# Mutating a nanobody against an MBL fold metallo-hydrolase

The target is an MBL fold metallo-hydrolase from Gammaproteobacteria, possibly just one domain of it: MEVKKADDYQSWFIREGREALLIDPWFDQSLVEGSGWFLQRKKDKKSDLSIRELSLVTNIIITAPFEDHLHFKTLKEFPDANIWCSNQVKSILLKKNFKNKIHEFSSDTNLIGNLKVLVYPAGFPYNTTAHCLLISNDEDYKVFHEGHVVNKKIIKRNKIKADLAILTAEEVKFFGFLTLSMTLKNAISSCNLLGAKKLFITGSNPAKNSGFINNFLKLKKLDIDSLDDKIEILYESGTSISS

The starting nanobody, numbered sequentially along its chain like the target: QVQLVESGGGLVQAGDSLRLSCAASGRTFTTIAMAWFRQAPGKEREFVAAIDWNEGTTYYADSVRGRFTISKDNAKNTVNLRMNSLKSEDTAIYYCAALLLLHGSDDRPDKREVYWGQGTQVTVSS

Computed backbone of the complex, before any changes:
């Protein structure tokens, strides 16, 4: 299994053999929605996928009904791909006249090419609308993906374990003080609960961000004796992990 | 439509206590966080206190820490501000703000949005 951060945001590329899947593709350079001050996104390039990598894509998973995860313009570039999503996302795609084969997530194992995918609710406040994924191959290499907030109760109840965790660690401040996303401490805590030795940060490249993420990377090197866990942290777009 | 309705403002004397409430109502949403801001005559709107809806973490401006207490009622989507030991400089219009997750329809995505109340006057006479 090859796992690649496909853009400088939330898009993921997972290859097993001759098939690849995308998670939440957004291959454009800007997105503006809502009131405009809260959800403005810009990227230097559309994606870090080659034309060859894009040609391998046979399946797309949409984990959430937000425009930065459900990007209609990008999905129209994959008219032959199967789409896997919630019933809510399926209804939206049908109303938008998408002609793709659309699969609603099963409560059992979803078979997506050579990959097995289990689907669970996200953490509060996204627990009714967004989903996390446990993705495994025939060799039992396990990737856990949560693009929003980890649901620790679901991880504990289902005894979920993974080799690689794809989690957000962006600190988004409401009015400059109220943190709205998972912190890096919460992401590390979630990795420990999963038994994962590798954390791949989804969302904006922390090396480009000033502030908390950059300070943590510096503090991690200085404060290593305060941490019991030896988790490898990856965050750069275009970086690939092979099992 | 979503509406925020503040209540509990009024005229009090220095040293008195007052309790503000703000309730969010309307279309289907999940509350992420709520906050209080205030604006005195001739001044900019300033942060007072905030509370998140998940773990109930509270935040306070330095000018009110130890005197004001923010609390929430999850079932009613209501935030409260208990204001003790009021001072004349606490005189302002108090605004409720909420960050809500709006649940979409079968042809529209979900979104996060900030809402503001109309404000409630608090006047502290010496």
């Amino acid at each position: 299994m090859e796992v690649k951060k496909a853009d400088d945001y939330q898009s993921w590329f997972i290859r097993e053999g001759r098939e690849a899947l995308l998670i939440d593709p957004w291959f454009d350079q800007s997105l503006v929605e809502g009131s405009g001050w809260f959800l403005q996104r810009k990227k230097d390039k559309k994606s870090d996928l080659s034309i060859r990598e894009l040609s391998l894509v046979t399946n797309i998973i949409i984990t959430a009904p937000f425009e930065d995860h459900l990007h209609f313009k990008t999905l129209k570039e994959f008219p032959d791909a199967n789409i896997w999503c919630s019933n809510q996302v399926k209804s939206i795609l049908l109303k938008k006249n998408f002609k793709n084969k659309i699969h609603e997530f099963s409560s059992d194992t979803n078979l997506i090419g050579n990959l097995k995918v289990l689907v669970y609710p996200a953490g509060f406040p996204y627990n009714t609308t967004a989903h996390c994924l446990l993705i495994s191959n025939d060799e039992d290499y396990k990737v856990f993906h949560e693009g929003h907030v980890v649901n620790k109760k679901i991880i504990k109840r289902n005894k979920i374990k993974a080799d690689l965790a794809i989690l957000t660690a962006e600190e988004v401040k409401f009015f400059g003080f109220l943190t709205l996303s998972m912190t890096l401490k919460n992401a590390i805590s979630s990795c420990n609960l999963l038994g994962a030795k590798k954390l791949f940060i989804t969302g904006s490249n922390p090396a480009k961000n000033s502030g908390f993420i950059n300070n943590f990377l510096k503090l991690k090197k200085l404060d290593i004796d305060s941490l019991d866990d030896k988790i490898e942290i990856l965050y750069e777009s275009g970086t690939s992990i092979s099992s | 439509q979503v509406q925020l309705v503040e209540s509990g403002g009024g005229l009090v004397q220095a040293g008195d206590s007052l309790r503000l409430s703000c309730a969010a109502s309307g279309r289907t949403f999940t509350t992420i966080a709520m906050a209080w801001f205030r604006q005195a005559p001739g001044k900019e709107r300033e942060f007072v206190a905030a509370i998140d809806w998940n773990e109930g973490t509270t935040y306070y401006a330095d000018s009110v820490r130890g005197r004001f207490t923010i609390s929430k009622d999850n079932a009613k989507n209501t935030v409260n501000l208990r204001m003790n030991s009021l001072k004349s400089e606490d005189t302002a219009i108090y605004y409720c703000a909420a960050l809500l997750l709006l649940h979409g329809s079968d042809d529209r995505p979900d979104k996060r949005e900030v809402y503001w109340g109309q404000g409630t006057q608090v006047t502290v006479s010496s």

All structures and binding effects here are computed predictions, and none comes from an experiment.

1. Is Y59I a neutral change for binding? The nanobody's Y59, in CDR2, rests against F177 and L178 in a target loop. No, the mutation is predicted to be detrimental, and tyrosine stays. Isoleucine still reaches F177 but loses L178, probably because a short, branched side chain cannot cover as much of this hydrophobic patch as a ring can.

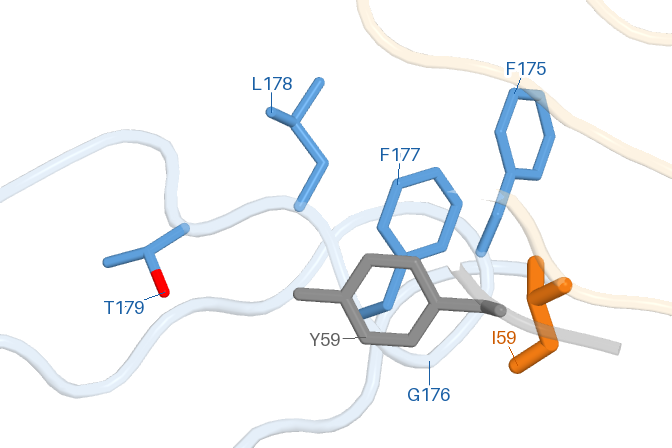
Y59I beside the target's F177 and L178, with the old side chain in gray, the new one in orange and target residues in blue. The close-ups each come from a single predicted structure, whose polar contacts are dashed; the description keeps to bonds found in a majority of the models.

2. True or false: L99E strengthens binding? L99, in the nanobody's CDR3, sits among the target's F38, F174 and L180. False: predicted binding is far weaker, and the mutation is dropped. The variant cannot be placed on the target with confidence, so there are no new contacts to interpret. A likely cause is the cost of stripping water from a charged carboxylate and burying it among nonpolar side chains.

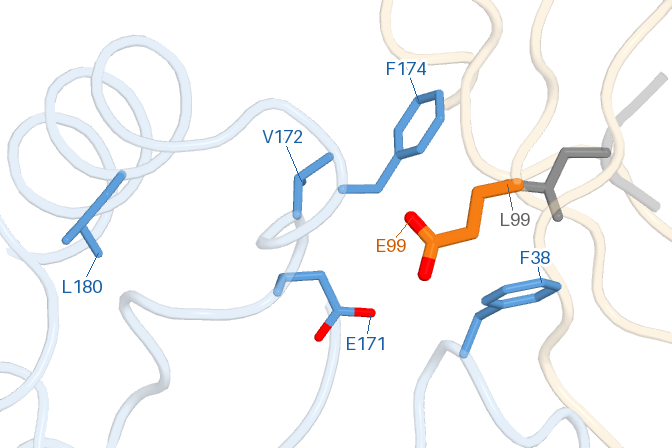
L99E with the target's F38, F174 and L180.

3. Does P109F give the target a stronger partner than the parent sequence? The nanobody's P109, also in CDR3, touches the target's F66, E67 and F72. Yes, the model predicts a stronger partner, and this variant becomes the parent sequence. Phenylalanine keeps those neighbors and also reaches L70, which suggests that it fills a largely hydrophobic pocket that proline only partly occupies. Next door, the nanobody's D110 gains a hydrogen bond to the target's T129, although its D106 loses a backbone bond to the target's I92.

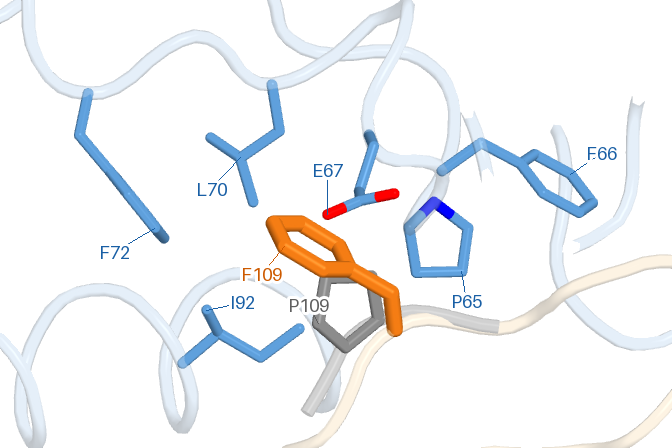
P109F among the target's F66, E67, L70 and F72.

4. What does D110A do to binding? This CDR3 aspartate lies against the target's P65, F66 and T129, hydrogen bonds to Q88 and T129, and makes a backbone-to-backbone bond with P65. The mutation improves predicted binding and joins P109F in the parent sequence. Alanine gives up Q88 and T129 but keeps the backbone bond and the packing against P65 and F66. The nanobody's H103 and S105 now form backbone hydrogen bonds to the target's Q88, and D106 recovers its bond to I92. Aspartate's hydrogen bonds may not have repaid the cost of burying its charge, and a smaller residue may let the loop settle.

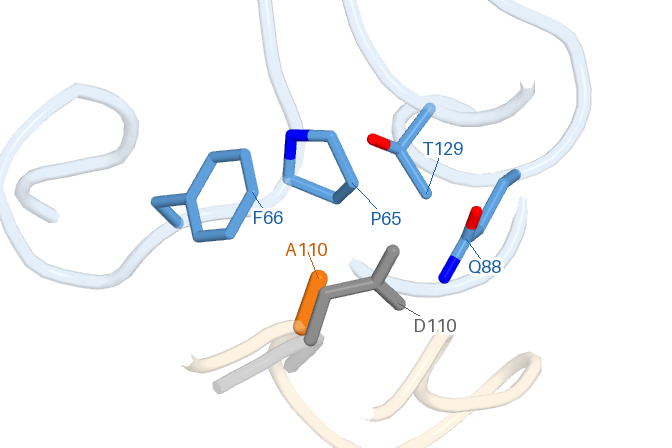
D110A with the target's P65, F66, Q88 and T129.

5. True or false: F109A would cost the nanobody some binding? F109 is nestled among the target's F66, E67, L70 and F72. True: the predicted loss is large, so phenylalanine stays. Alanine only grazes the target's P65, E67 and I92, and the nanobody's S105 loses its bond to Q88. A methyl group presumably leaves most of the pocket empty, supporting the idea that the ring is an anchor.

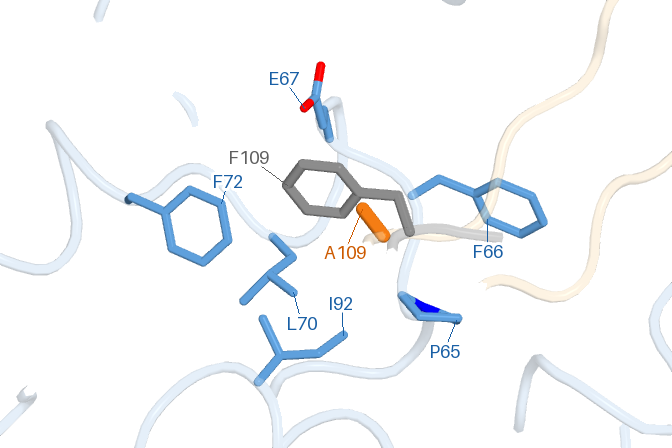
F109A with the target's P65, F66, E67, L70, F72 and I92.

6. Does L99I make the nanobody bind better? In the current parent sequence, L99 contacts the target's F174 and L180. No, predicted binding stays about the same, and leucine is kept. Isoleucine holds both contacts and adds F175, while the S105 bond to the target's Q88 disappears. Taken with L99E, this suggests that the site needs a hydrophobic side chain but tolerates different branching.

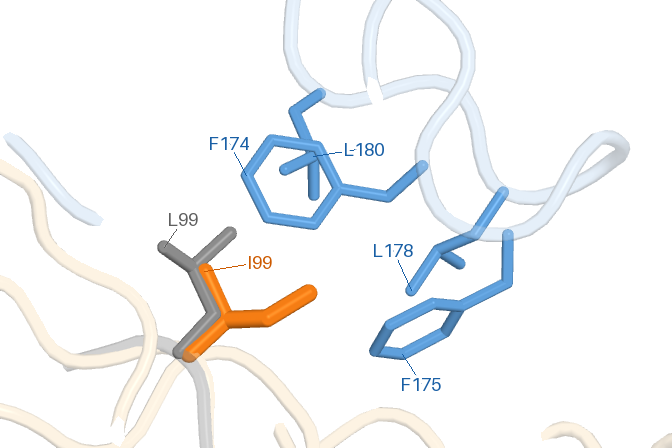
L99I near the target's F174, F175 and L180.

7. Is G104L neutral as far as binding goes? G104, in CDR3, makes only glancing contact with the target's Q88. No, it is predicted to be strongly detrimental, and the parent sequence is unchanged. Leucine makes hardly more contact itself, yet the flanking H103 and S105 both lose their backbone bonds to Q88, and H103 comes away from the target's T129. Glycine can adopt backbone angles that are costly for other residues, so it may permit a turn that leucine disrupts.

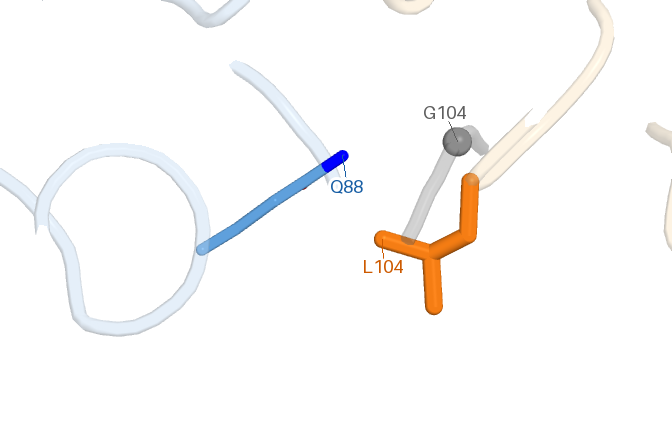
G104L beside the target's Q88.

8. True or false: T30I improves binding? T30, in the nanobody's CDR1, leans on the target's F124. False: computed binding gets weaker, and threonine remains. Isoleucine keeps F124 and adds P125, so the contacts do not explain the loss. The position may prefer a small or polar side chain.

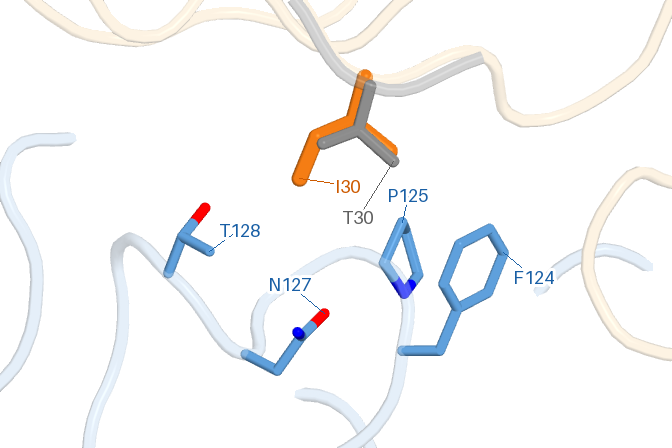
T30I next to the target's F124 and P125.

9. Would N54Q make a stronger partner for the target? The nanobody's N54, in CDR2, meets the same F124. No, the predicted result is an equivalent partner, and the mutation is not carried forward. Glutamine also lies against F124, so there seems to be room for a longer amide but no benefit from it. Elsewhere, the nanobody's D106 forms a salt bridge with the target's K95, without an evident net gain.

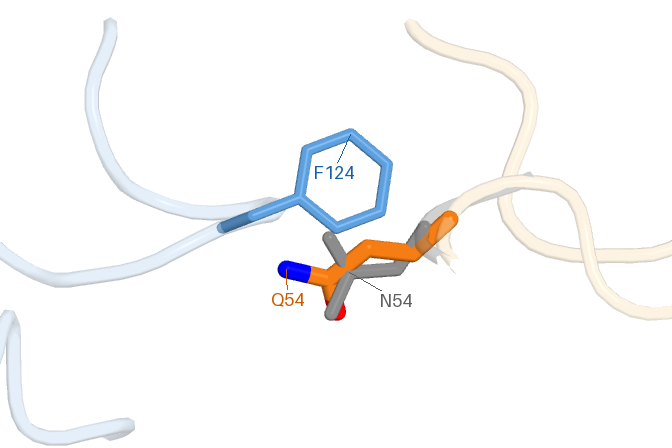
N54Q beside the target's F124.

10. How does D106S affect binding? D106, in CDR3, is linked to I92 in a target helix by a backbone-to-backbone hydrogen bond. It has essentially no predicted effect, so aspartate is kept. Serine makes the same bond, as one might expect for an interaction that uses only main-chain atoms. The negative charge appears dispensable here.

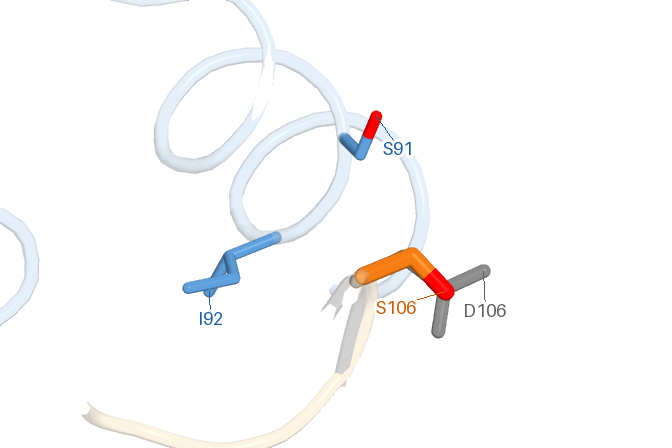
D106S with the target's S91 and I92.

11. True or false: N54D would sacrifice some binding? The parent's asparagine has just the target's F124 as a packing partner. False: binding is predicted to be retained, though with no gain the parent sequence stands. Aspartate stays against F124, and the salt bridge from D106 to the target's K95 appears again. Since asparagine, glutamine and aspartate all perform alike, position 54 may be exposed enough to keep a polar group in water.

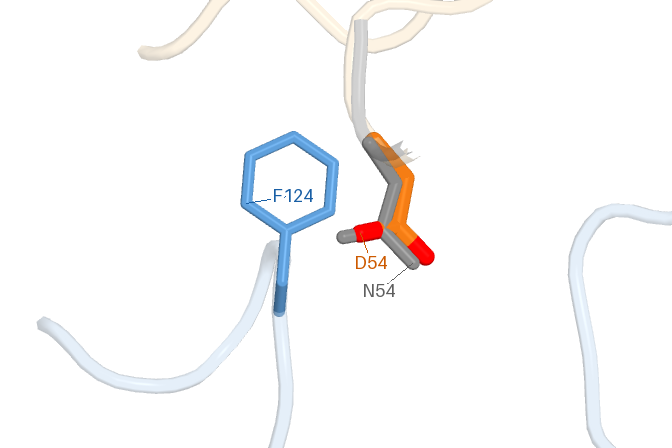
N54D beside the target's F124.

12. Does binding go up with V114F? V114, near the end of CDR3, touches the target's F174. No, modelled binding is about the same, and valine stays. Phenylalanine spreads across the target's W37, F174 and F175, while the nanobody's T30 and D52 pick up the target's P125 and L178, respectively. The contacts leave it unclear why this extra packing brings no benefit.

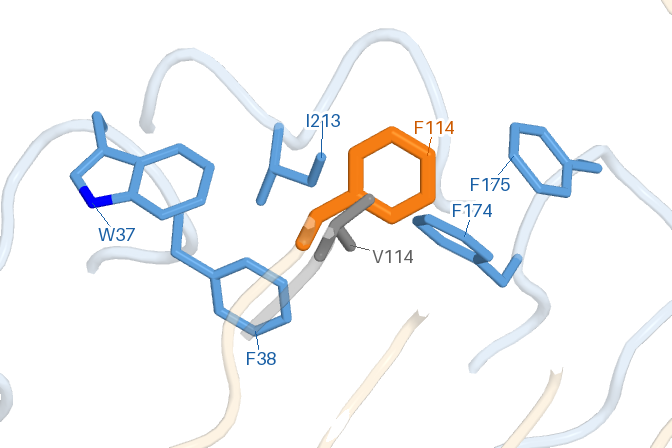
V114F among the target's W37, F174 and F175.

13. Is K111Y a neutral change? The nanobody's K111, in CDR3, just brushes the target's F66. Yes, it is predicted to be neutral, and it is not adopted. Tyrosine settles against the target's G34, and the nanobody's E113 and D106 gain a hydrogen bond to S35 and a salt bridge to K95, respectively. However, F109 loses contact with the target's F66, so the gains and the loss may cancel.

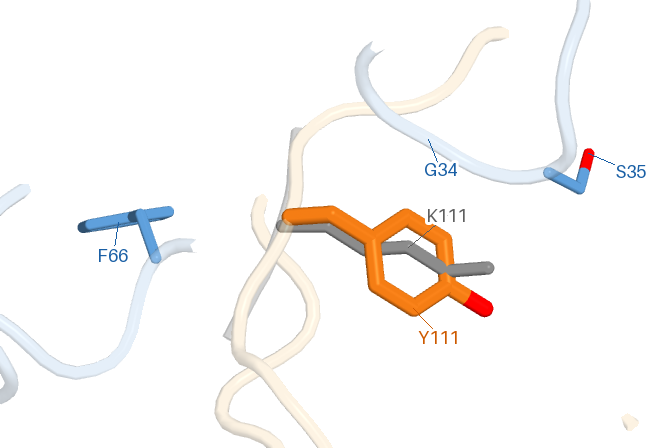
K111Y with the target's G34, S35 and F66.

14. True or false: R112S tightens binding? R112, in CDR3, both lies against the target's Y126 and hydrogen bonds to it. False: predicted binding is essentially unchanged, and arginine remains. Serine loses Y126 and only skims the target's S35, G36 and W37. The nanobody's S105 and D106 also lose their backbone bonds to the target, while D106 gains the salt bridge to K95. The arginine's interactions apparently contribute little on balance.

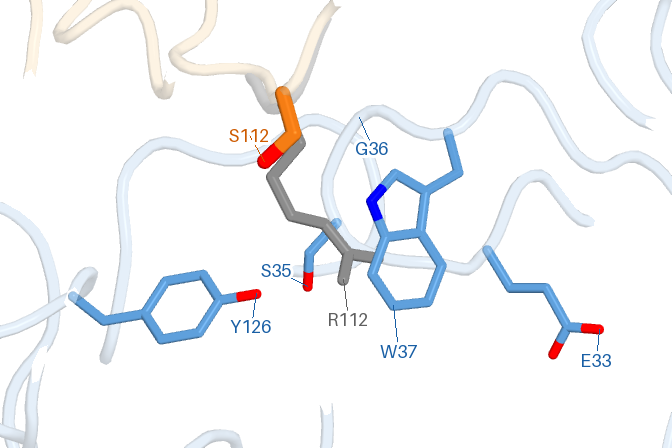
R112S with the target's S35, G36, W37 and Y126.

15. Does R112K offer the target a stronger partner? This replaces the same arginine that meets the target's Y126, but preserves its positive charge. No, the two are computed to be equivalent, and the parent sequence is kept. Lysine retains the hydrogen bond to Y126 and rests against the target's F38, while the nanobody's D106 takes over from D107 in packing against K95. With serine also tolerated, neither length nor charge seems critical at 112.

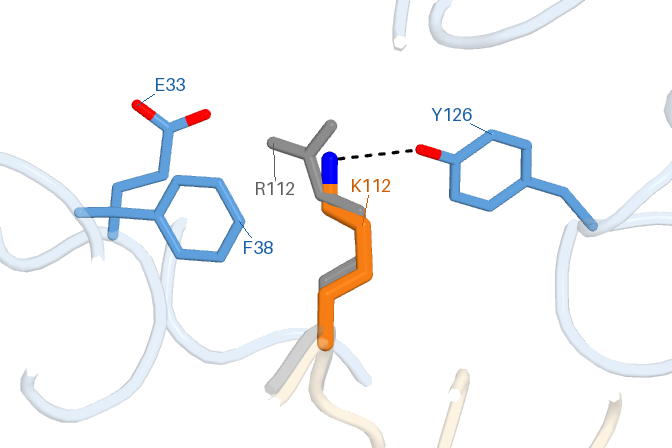
R112K near the target's F38 and Y126.

16. What about F109Y and binding? The parent's phenylalanine occupies the pocket formed by the target's F66, E67, L70 and F72. There is no appreciable predicted effect, so F109 stays. Tyrosine keeps the same neighbors and adds a hydrogen bond to the backbone of L70, while the nanobody's S105 and D107 lose their Q88 bond and K95 packing, respectively. Given the poorer results with proline and alanine, the aromatic ring is probably what matters.

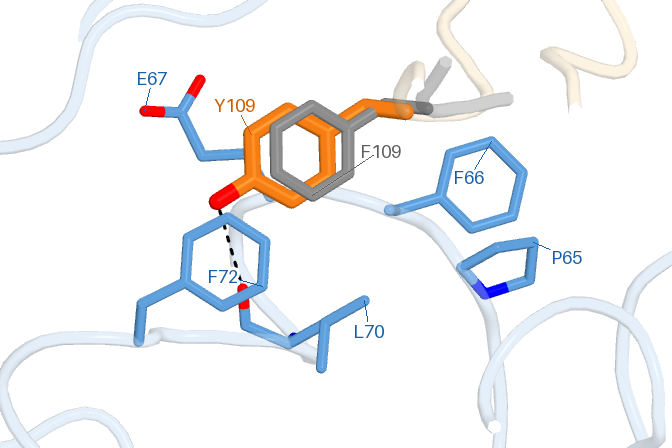
F109Y among the target's F66, E67, L70 and F72.

17. True or false: T30W would cost the nanobody binding? The CDR1 threonine sits against the target's F124. True: the model predicts a large loss, and the mutation is discarded. Tryptophan touches F124 and P125, but the whole nanobody shifts on the target. Its R108 and V114 find new contacts, while I32 loses the target's P125, N54 loses F124 and L99 loses L180. Both larger, more hydrophobic replacements for T30 do worse, which suggests limited room here.

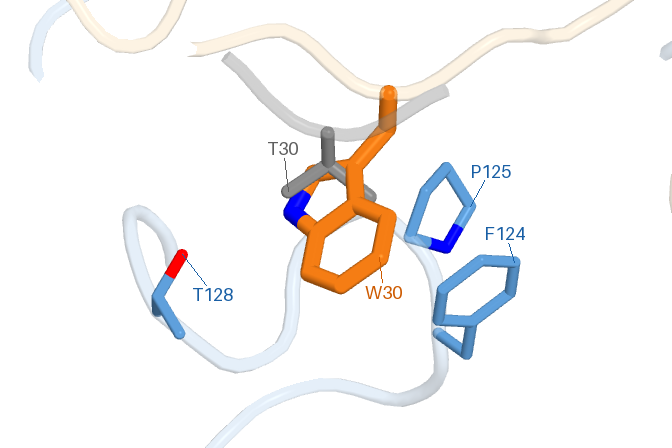
T30W next to the target's F124 and P125.

The best design overall is P109F/D110A, predicted to bind far better than the starting nanobody, with moderate confidence in the modelled interface: QVQLVESGGGLVQAGDSLRLSCAASGRTFTTIAMAWFRQAPGKEREFVAAIDWNEGTTYYADSVRGRFTISKDNAKNTVNLRMNSLKSEDTAIYYCAALLLLHGSDDRFAKREVYWGQGTQVTVSS

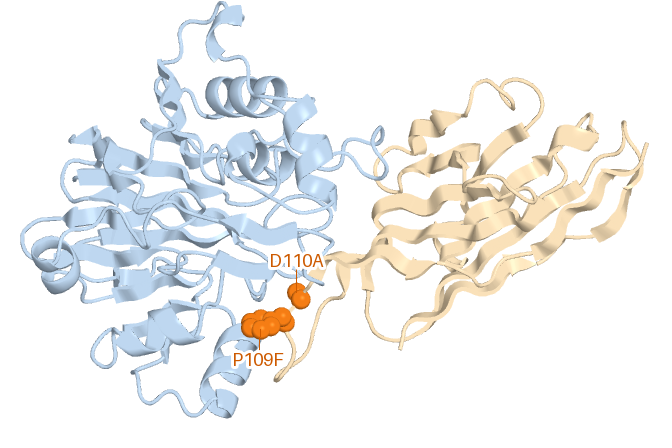
The final complex, with the target in pale blue, the nanobody in pale orange and the P109F and D110A side chains as orange spheres.

So what does this target want from a binder? The predictions favor hydrophobic packing against its loops, led by CDR3. Nanobody position 109 does best with an aromatic ring, phenylalanine or tyrosine, in the pocket of the target's F66, E67, L70 and F72. At 110, alanine is favored over aspartate against the target's P65 and F66. Position 99 suits leucine or isoleucine against F174 and L180, and 59 prefers tyrosine to isoleucine near F177 and L178. Glycine at 104 appears to support the neighboring backbone bonds to the target's Q88, and threonine is the best residue tried at 30, beside F124.

The nanobody's I32, F37, F47, A50 and L101 add nonpolar packing, and its D107 pairs with the target's K95, but these positions remain untested. Positions 54, 106, 111, 112 and 114 accept the substitutions tried without predicted gain. The predictions argue against a negative charge at 99 or 110, a small residue at 109, a bulky one in place of G104, and larger hydrophobic side chains at 30.